Variants of a minibinder against EutN/CcmL

The target is ethanolamine utilization protein EutN/carboxysome structural protein CcmL, from Verrucomicrobiota.

Target sequence: MILARIDGHATSSFCDASLKGQTIVLCTPVDENGEDAGFPFAALDPLGAGRHAIVFITTDGSWSQKTTGHDDSPIRNQVIGLVDPS

Starting binder sequence: SMSLAEIIREMLKLILPAMGLPGAIEKVTEKDIEEMEKEVPEENVEYLRALLEQMKRKGKYTRENIINMLNELKVYLPGFAQKIINLIDRLQQ

Predicted starting complex, target first:
């Protein structure tokens, strides 16, 4: 499980059929202090978290398979929770 | 704000050195850039702008970072990613 900030989003145009209708977000890994901690990566965002949101990312492909309805989803990373800013 | 062509050119300035091709940006033509632009839907330009911004913040990348990024782009921007891969292959000859 990875803690990350959402820094951008894309819609799935002309992509694999498993991604039709899904939102893809650009995630930057962060440490517990919110400081950048790695190279950015893509993830599915079925929760619709906004840009700048801090989120928990799973790398377990079973979550993306459930979200897309496809057993062989090409993206394993998915937003599974938000960190409340309170 | 940067145009899509400028975004692509700046991305290539970061990608090519990490792939072992420092200075190869001099060999990239305007036609190469135009062909890549055709592969980016308007709704995804801001994603590439955000990606470029984060790449610039890191400043240094491994070849593995770039390969992983291109493999992800092949999923949701497949034509764009393939044009970059083909360019890299051409420049390595």
């Amino acid at each position: 499980m990875i803690l990350a900030r959402i820094d951008g989003h894309a819609t799935s145009s002309f992509c694999d059929a498993s991604l039709k209708g899904q939102t893809i977000v650009l995630c930057t890994p962060v440490d517990e202090n919110g400081e950048d901690a790695g190279f950015p990566f893509a993830a599915l965002d079925p929760l619709g978290a906004g840009r700048h949101a801090i989120v928990f990312i799973t790398t377990d492909g079973s979550w993306s398979q459930k979200t897309t309805g496809h057993d062989d989803s090409p993206i394993r990373n998915q937003v599974i929770g938000l960190v409340d800013p309170s | 704000s940067m145009s899509l062509a400028e975004i692509i050119r700046e991305m290539l300035k970061l990608i090519l050195p990490a792939m072992g091709l420092p200075g190869a940006i001099e060999k990239v033509t305007e036609k190469d850039i135009e062909e890549m632009e055709k592969e980016v839907p308007e709704e995804n330009v801001e994603y590439l702008r955000a990606l470029l911004e984060q790449m610039k913040r890191k400043g240094k990348y491994t070849r593995e970072n770039i390969i992983n990024m291109l493999n992800e782009l092949k999923v949701y921007l497949p034509g764009f990613a393939q044009k970059i891969i083909n360019l890299i292959d051409r420049l390595q000859q």

Every structure and every change in binding described here is predicted by computation, not measured.

What happens when the binder takes Y47W in helix 3 and Y76W in helix 4?

Prediction: The pair greatly weakens predicted binding. In the starting design, Y47 lies against target H9, A10 and L26, and Y76 against target I24 and A42. The variant cannot be placed reliably on the target. Tryptophan may be too bulky at either site, but the effects cannot be separated.

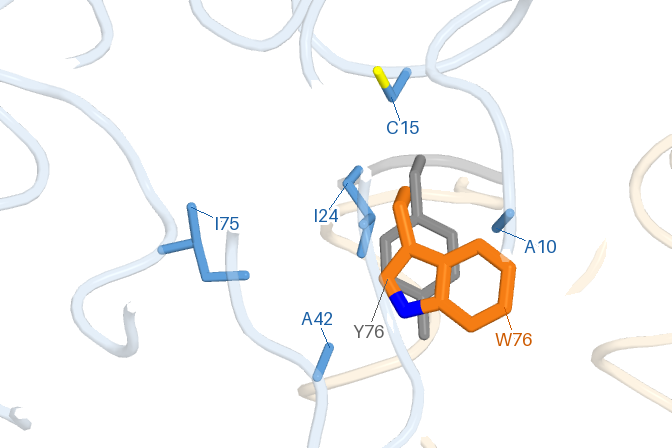
Y76W near target A10, I24 and A42, with the old side chain gray, the new one orange and target residues blue. Only one of the repeated predictions is pictured each time, with dashes for its possible hydrogen bonds; the text counts only contacts that most of the models share.

What does Y47F do alone?

Prediction: Predicted binding is sharply reduced, and no dependable complex emerges. Phenylalanine keeps the ring and drops only the hydroxyl, which suggests that this group matters, although tyrosine's packing contacts do not show why.

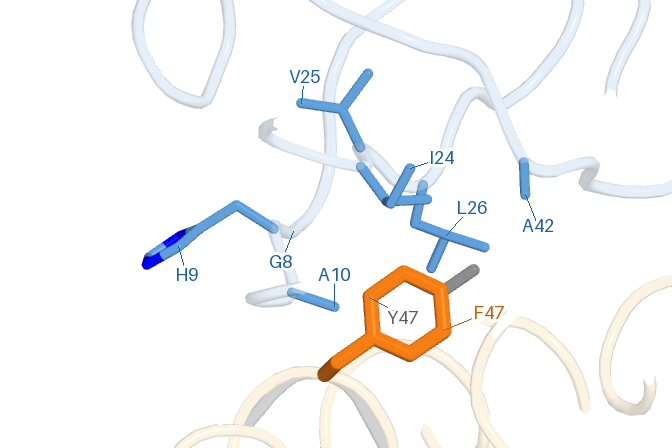
Y47F beside target H9, A10 and L26.

How does Q54H, in helix 3, compare?

Prediction: The edit is predicted to weaken binding. Q54 packs against target D7 and P40 and hydrogen-bonds to target T28. Histidine touches target T28 and P40 but bonds to the backbone of target G38 instead. A rigid ring may fit less well than a flexible chain that reaches target D7.

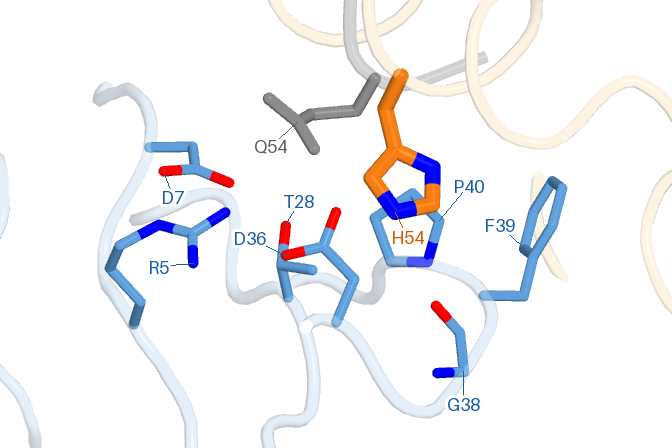
Q54H among target D7, T28, G38 and P40.

What about A50T in helix 3 with N65D in helix 4?

Prediction: Predicted binding is reduced. A50 only grazes the target, whereas the larger threonine rests on target D7 and L26. Binder position 65 stays against target F39, which binder K58 now also meets. The added contacts do not explain the decline.

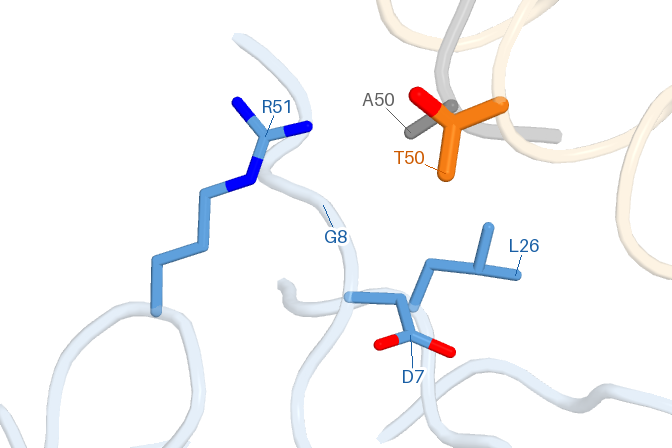
A50T near target D7, G8 and L26.

Does Y61D, in the loop between helices 3 and 4, change anything?

Prediction: Predicted binding is essentially unchanged. Tyrosine leans on target F39, aspartate scarcely reaches it, and binder K58 loses contact with target G38. The aromatic ring at position 61 appears dispensable.

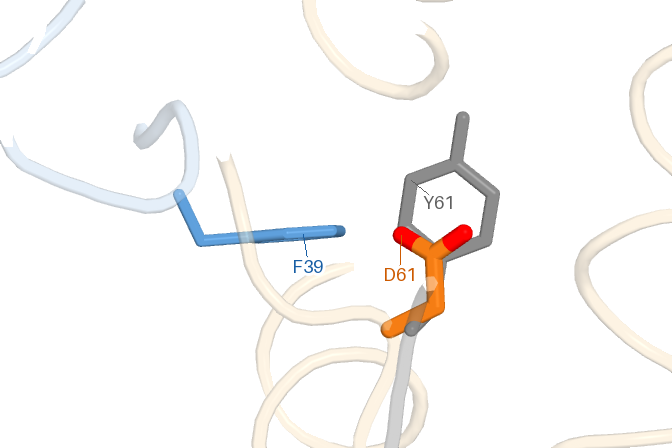
Y61D beside target F39.

What if A50T is paired with Q54K?

Prediction: This leaves predicted binding about the same. Threonine again meets target D7 and L26. Lysine keeps glutamine's packing and trades the hydrogen bond to target T28 for a salt bridge with target D7, but brings its positive charge near target R5. Binder E43 also loses its hydrogen bond to target S13. Gains and losses may cancel, and the starting design remains the current lead.

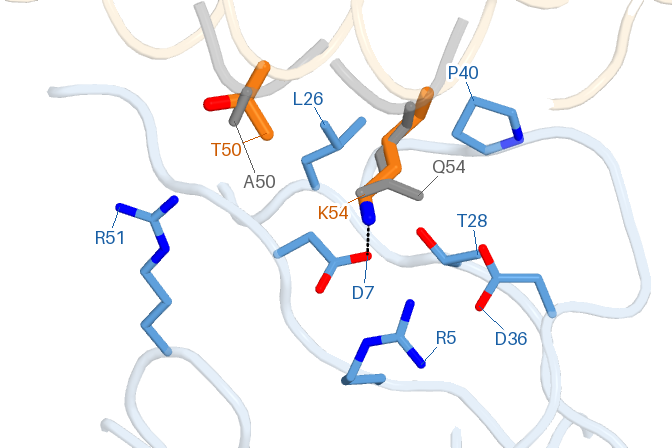
Q54K and A50T near target R5, D7, L26 and T28.

How does the loop edit Y61P fare?

Prediction: Predicted binding is improved. Proline sits against target F39 as tyrosine does, so the contacts alone give no reason. Its constrained backbone may steady the loop while its ring keeps a nonpolar contact that aspartate lacks. This variant becomes the current lead, and Y61P is carried forward.

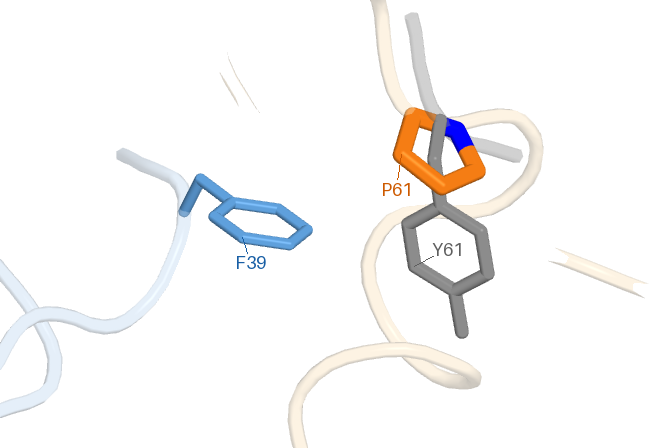
Y61P beside target F39.

What follows from Q54I together with E72M and Y76H in helix 4?

Prediction: The combination is predicted to weaken binding severely, and its bound arrangement is uncertain. In the current lead, E72 packs against target F41 and A42 and hydrogen-bonds to the latter's backbone. Isoleucine and methionine are ill suited to replace the hydrogen bonds of Q54 and E72, while histidine puts a more polar ring by target I24. Any of these could contribute.

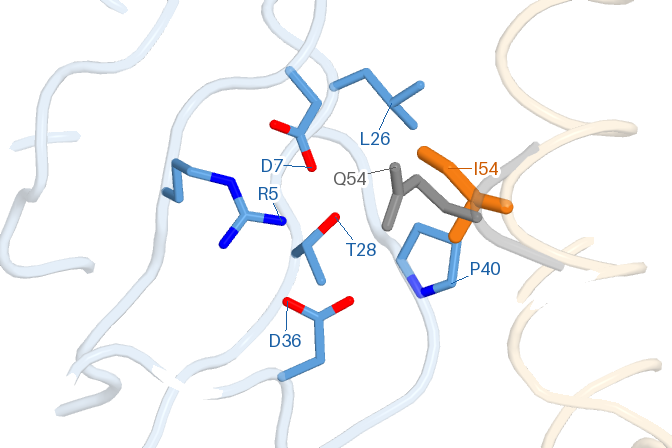
Q54I near target D7, T28 and P40.

What is the effect of N44Q in helix 3?

Prediction: There is no appreciable change in predicted binding. In the current lead, N44 only brushes target A10 and T11. The longer glutamine packs against the first and hydrogen-bonds to the backbone of the second, yet this brings no evident benefit, and N44 stays.

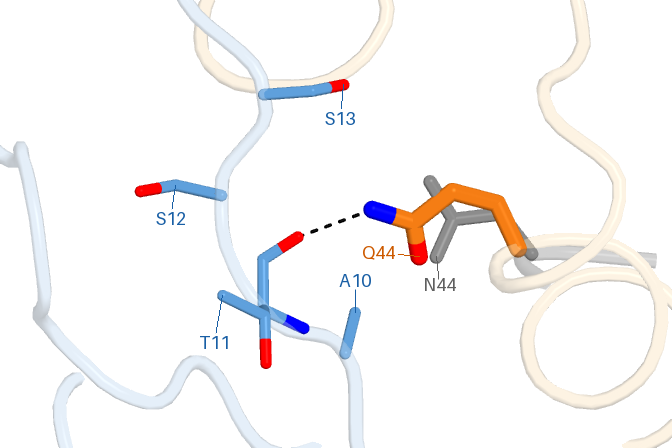
N44Q alongside target A10 and T11.

How do Y47I, A50M and M55Y, all in helix 3, behave together?

Prediction: Predicted binding falls steeply, with no trustworthy placement of the binder. The variant removes the tyrosine over target H9, A10 and L26, and enlarges both A50, near target D7, and M55, which touches target F39. Given Y47F, losing the tyrosine might be enough, though crowding is also possible.

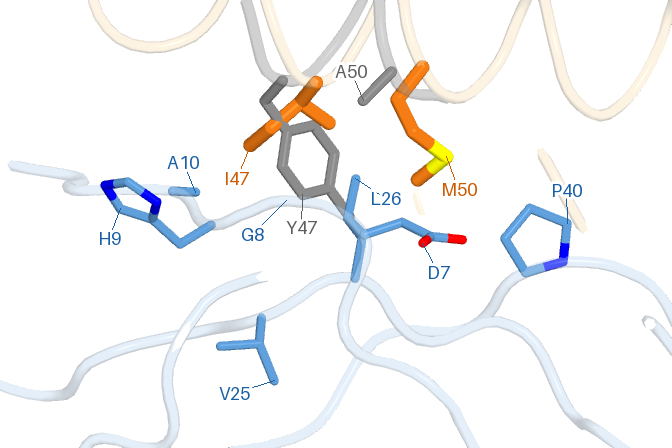
Y47I and A50M near target D7, H9, A10 and L26.

What about the loop edit P41I with E43R and M55Q in helix 3?

Prediction: These edits greatly reduce predicted binding and leave the docking unresolved. In the current lead, P41 rests on target F14 and M55 on target F39, while E43 skims target T11 and S13. A looser loop, a reversed charge or a polar amide against an aromatic ring could each be responsible.

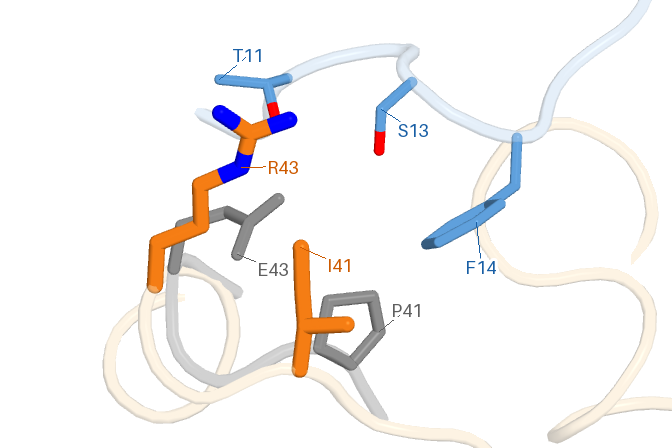
E43R and P41I near target T11, S13 and F14, with the variant laid onto the earlier design's pose.

What happens when helix 4 takes N65V, M69W and E72I?

Prediction: Predicted binding is much reduced, and no reliable complex is found. N65 and M69 both contact target F39 in the current lead. Hydrophobic replacements might seem to suit that ring, but tryptophan may crowd it, and isoleucine cannot reproduce the hydrogen bond from E72 to target A42.

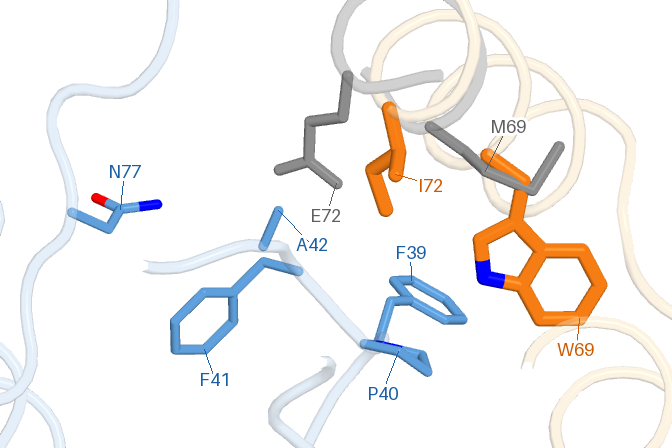
E72I and M69W near target F39, F41 and A42.

How does a variant with P41N, Q54S and E72M compare?

Prediction: It is predicted to weaken binding. Asparagine largely gives up proline's contact with target F14. Serine keeps the hydrogen bond to target T28 but no longer reaches target D7, which gains a salt bridge with binder R57. Methionine lies against target A42 and I75 without the backbone hydrogen bond. The losses apparently outweigh the gains, though no edit is isolated.

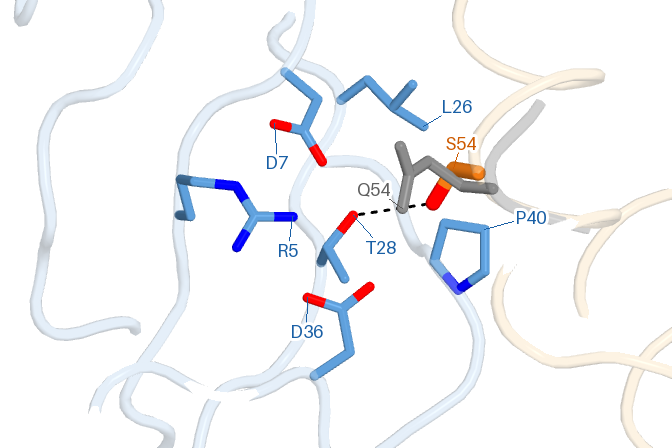
Q54S among target D7, T28 and P40.

What does M69E do by itself?

Prediction: Predicted binding is reduced. Both side chains touch target F39, so the likely difference is chemical: methionine suits an aromatic surface, whereas a carboxylate is costly to shield from water.

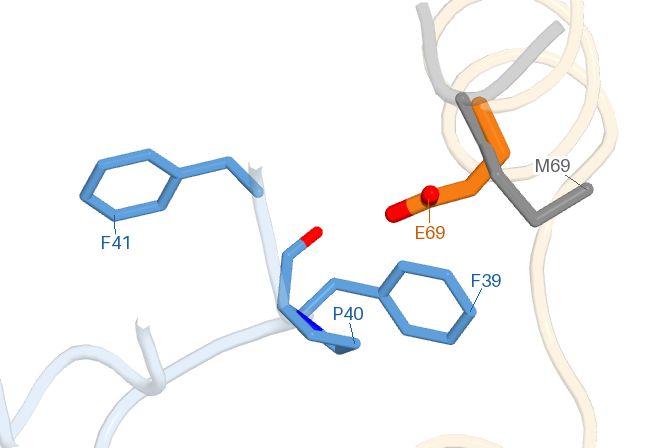
M69E near target F39, P40 and F41.

What comes of combining R57G in helix 3, N65D, and L77M in the loop after helix 4?

Prediction: Together they are predicted to strengthen binding. Glycine gives up arginine's salt bridge with target D36, but binder K58 now packs against that residue, and binder N44 settles onto target A10. Position 65 still touches target F39, and neither side chain at 77 makes lasting contact with the target. The binder may seat itself a little differently, but no single edit can be credited. All three enter the current lead.

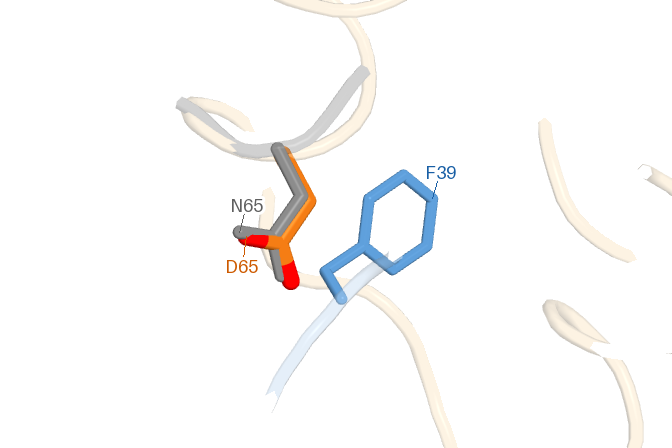
N65D beside target F39.

What is the effect of Q54Y?

Prediction: Predicted binding is greatly reduced. Tyrosine spreads over target T28, D36, F39 and P40, and binder L51 gains contact with target F39. However, position 54 leaves target D7 and shifts its hydrogen bond from target T28 to the backbone of target G38, which binder K58 no longer touches. The resemblance to Q54H suggests that rings fit poorly here, however much surface they cover.

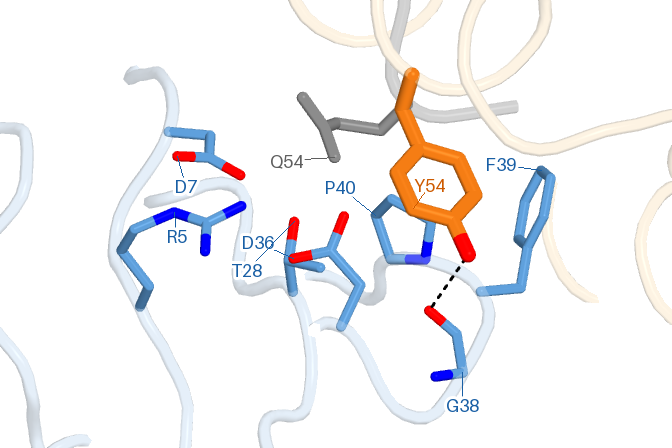
Q54Y among target T28, D36, G38, F39 and P40.

How do Y47I, Q54R and E72A fare together?

Prediction: They are predicted to weaken binding markedly, with no convincing bound structure. The variant lacks both the tyrosine ring at target H9 and A10 and the carboxylate that bonds to target A42, and its arginine might be repelled by target R5. Each edit's share is unknown.

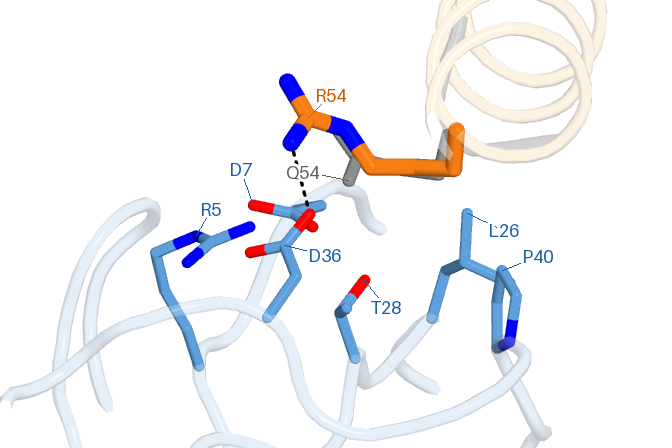
Q54R near target R5, D7 and T28.

What does E72R do alone?

Prediction: Predicted binding drops sharply, and the binder's position becomes uncertain. Glutamate can accept a hydrogen bond from the backbone of target A42, whereas arginine is a donor, longer and oppositely charged. A need for an acceptor would fit every variant that replaces E72.

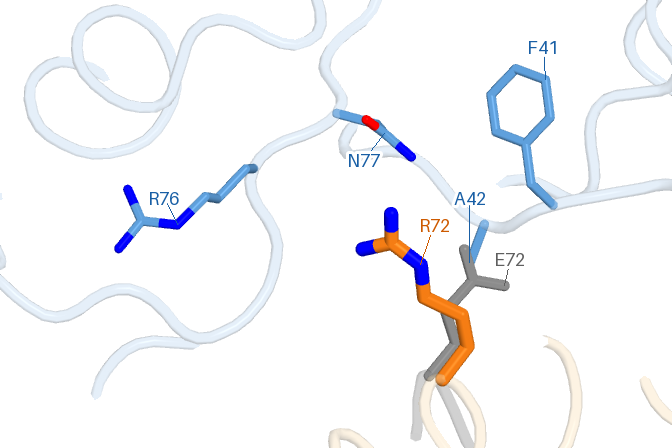
E72R near target F41, A42, R76 and N77.

What happens with D65N and Y76I, both in helix 4?

Prediction: Predicted binding is improved. The restored asparagine touches target F39 as aspartate does. Y76 contacts target A10, I24 and A42, while isoleucine keeps only target I24. A neutral amide may suit the aromatic neighbor better, or a compact aliphatic side chain may fit more comfortably at 76. Both edits are kept.

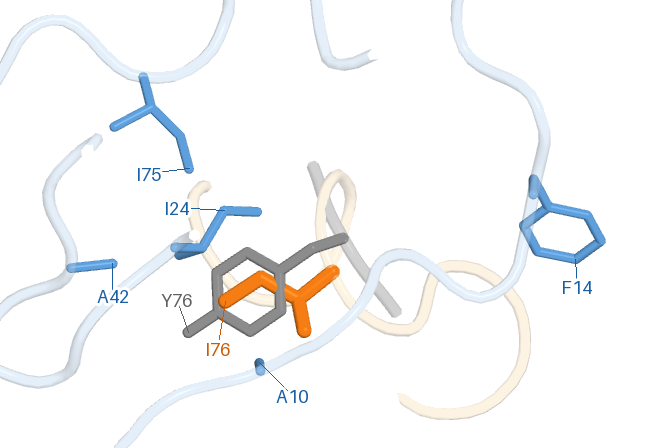
Y76I near target A10, I24 and A42.

This variant is the best overall, with predicted binding greatly improved over the start. It carries R57G, Y61P, Y76I and L77M, with position 65 back at asparagine.

Final binder sequence: SMSLAEIIREMLKLILPAMGLPGAIEKVTEKDIEEMEKEVPEENVEYLRALLEQMKGKGKPTRENIINMLNELKVIMPGFAQKIINLIDRLQQ

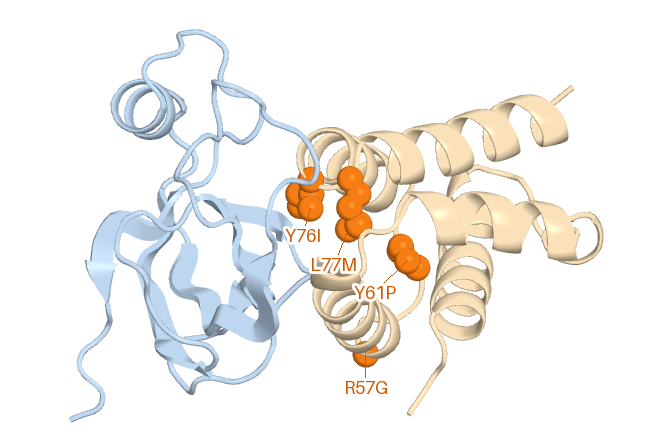
The final complex, with the target pale blue, the binder pale orange and side chains that differ from the start as orange spheres.

Against this target, the predictions favor an interface carried by binder helices 3 and 4. The clearest preferences are tyrosine at 47, over target H9, A10 and L26, and glutamate at 72, bonded to the backbone of target A42. Position 54 suits a flexible polar side chain reaching target D7 and P40: glutamine also bonds to target T28, and lysine is tolerated alongside A50T.

Around target F39, the predictions favor uncharged partners: M55, P61, N65 and M69. Further nonpolar contacts come from L51 on target L26 and P40, V75 on target L19, P74 and I75, and P78 on target F14, though these positions are never varied. Isoleucine at 76, G57 and M77 are supported only in combination with other edits. The predictions argue against replacing Y47 even with phenylalanine, and against rings at 54, a negative charge at 69 or a positive one at 72.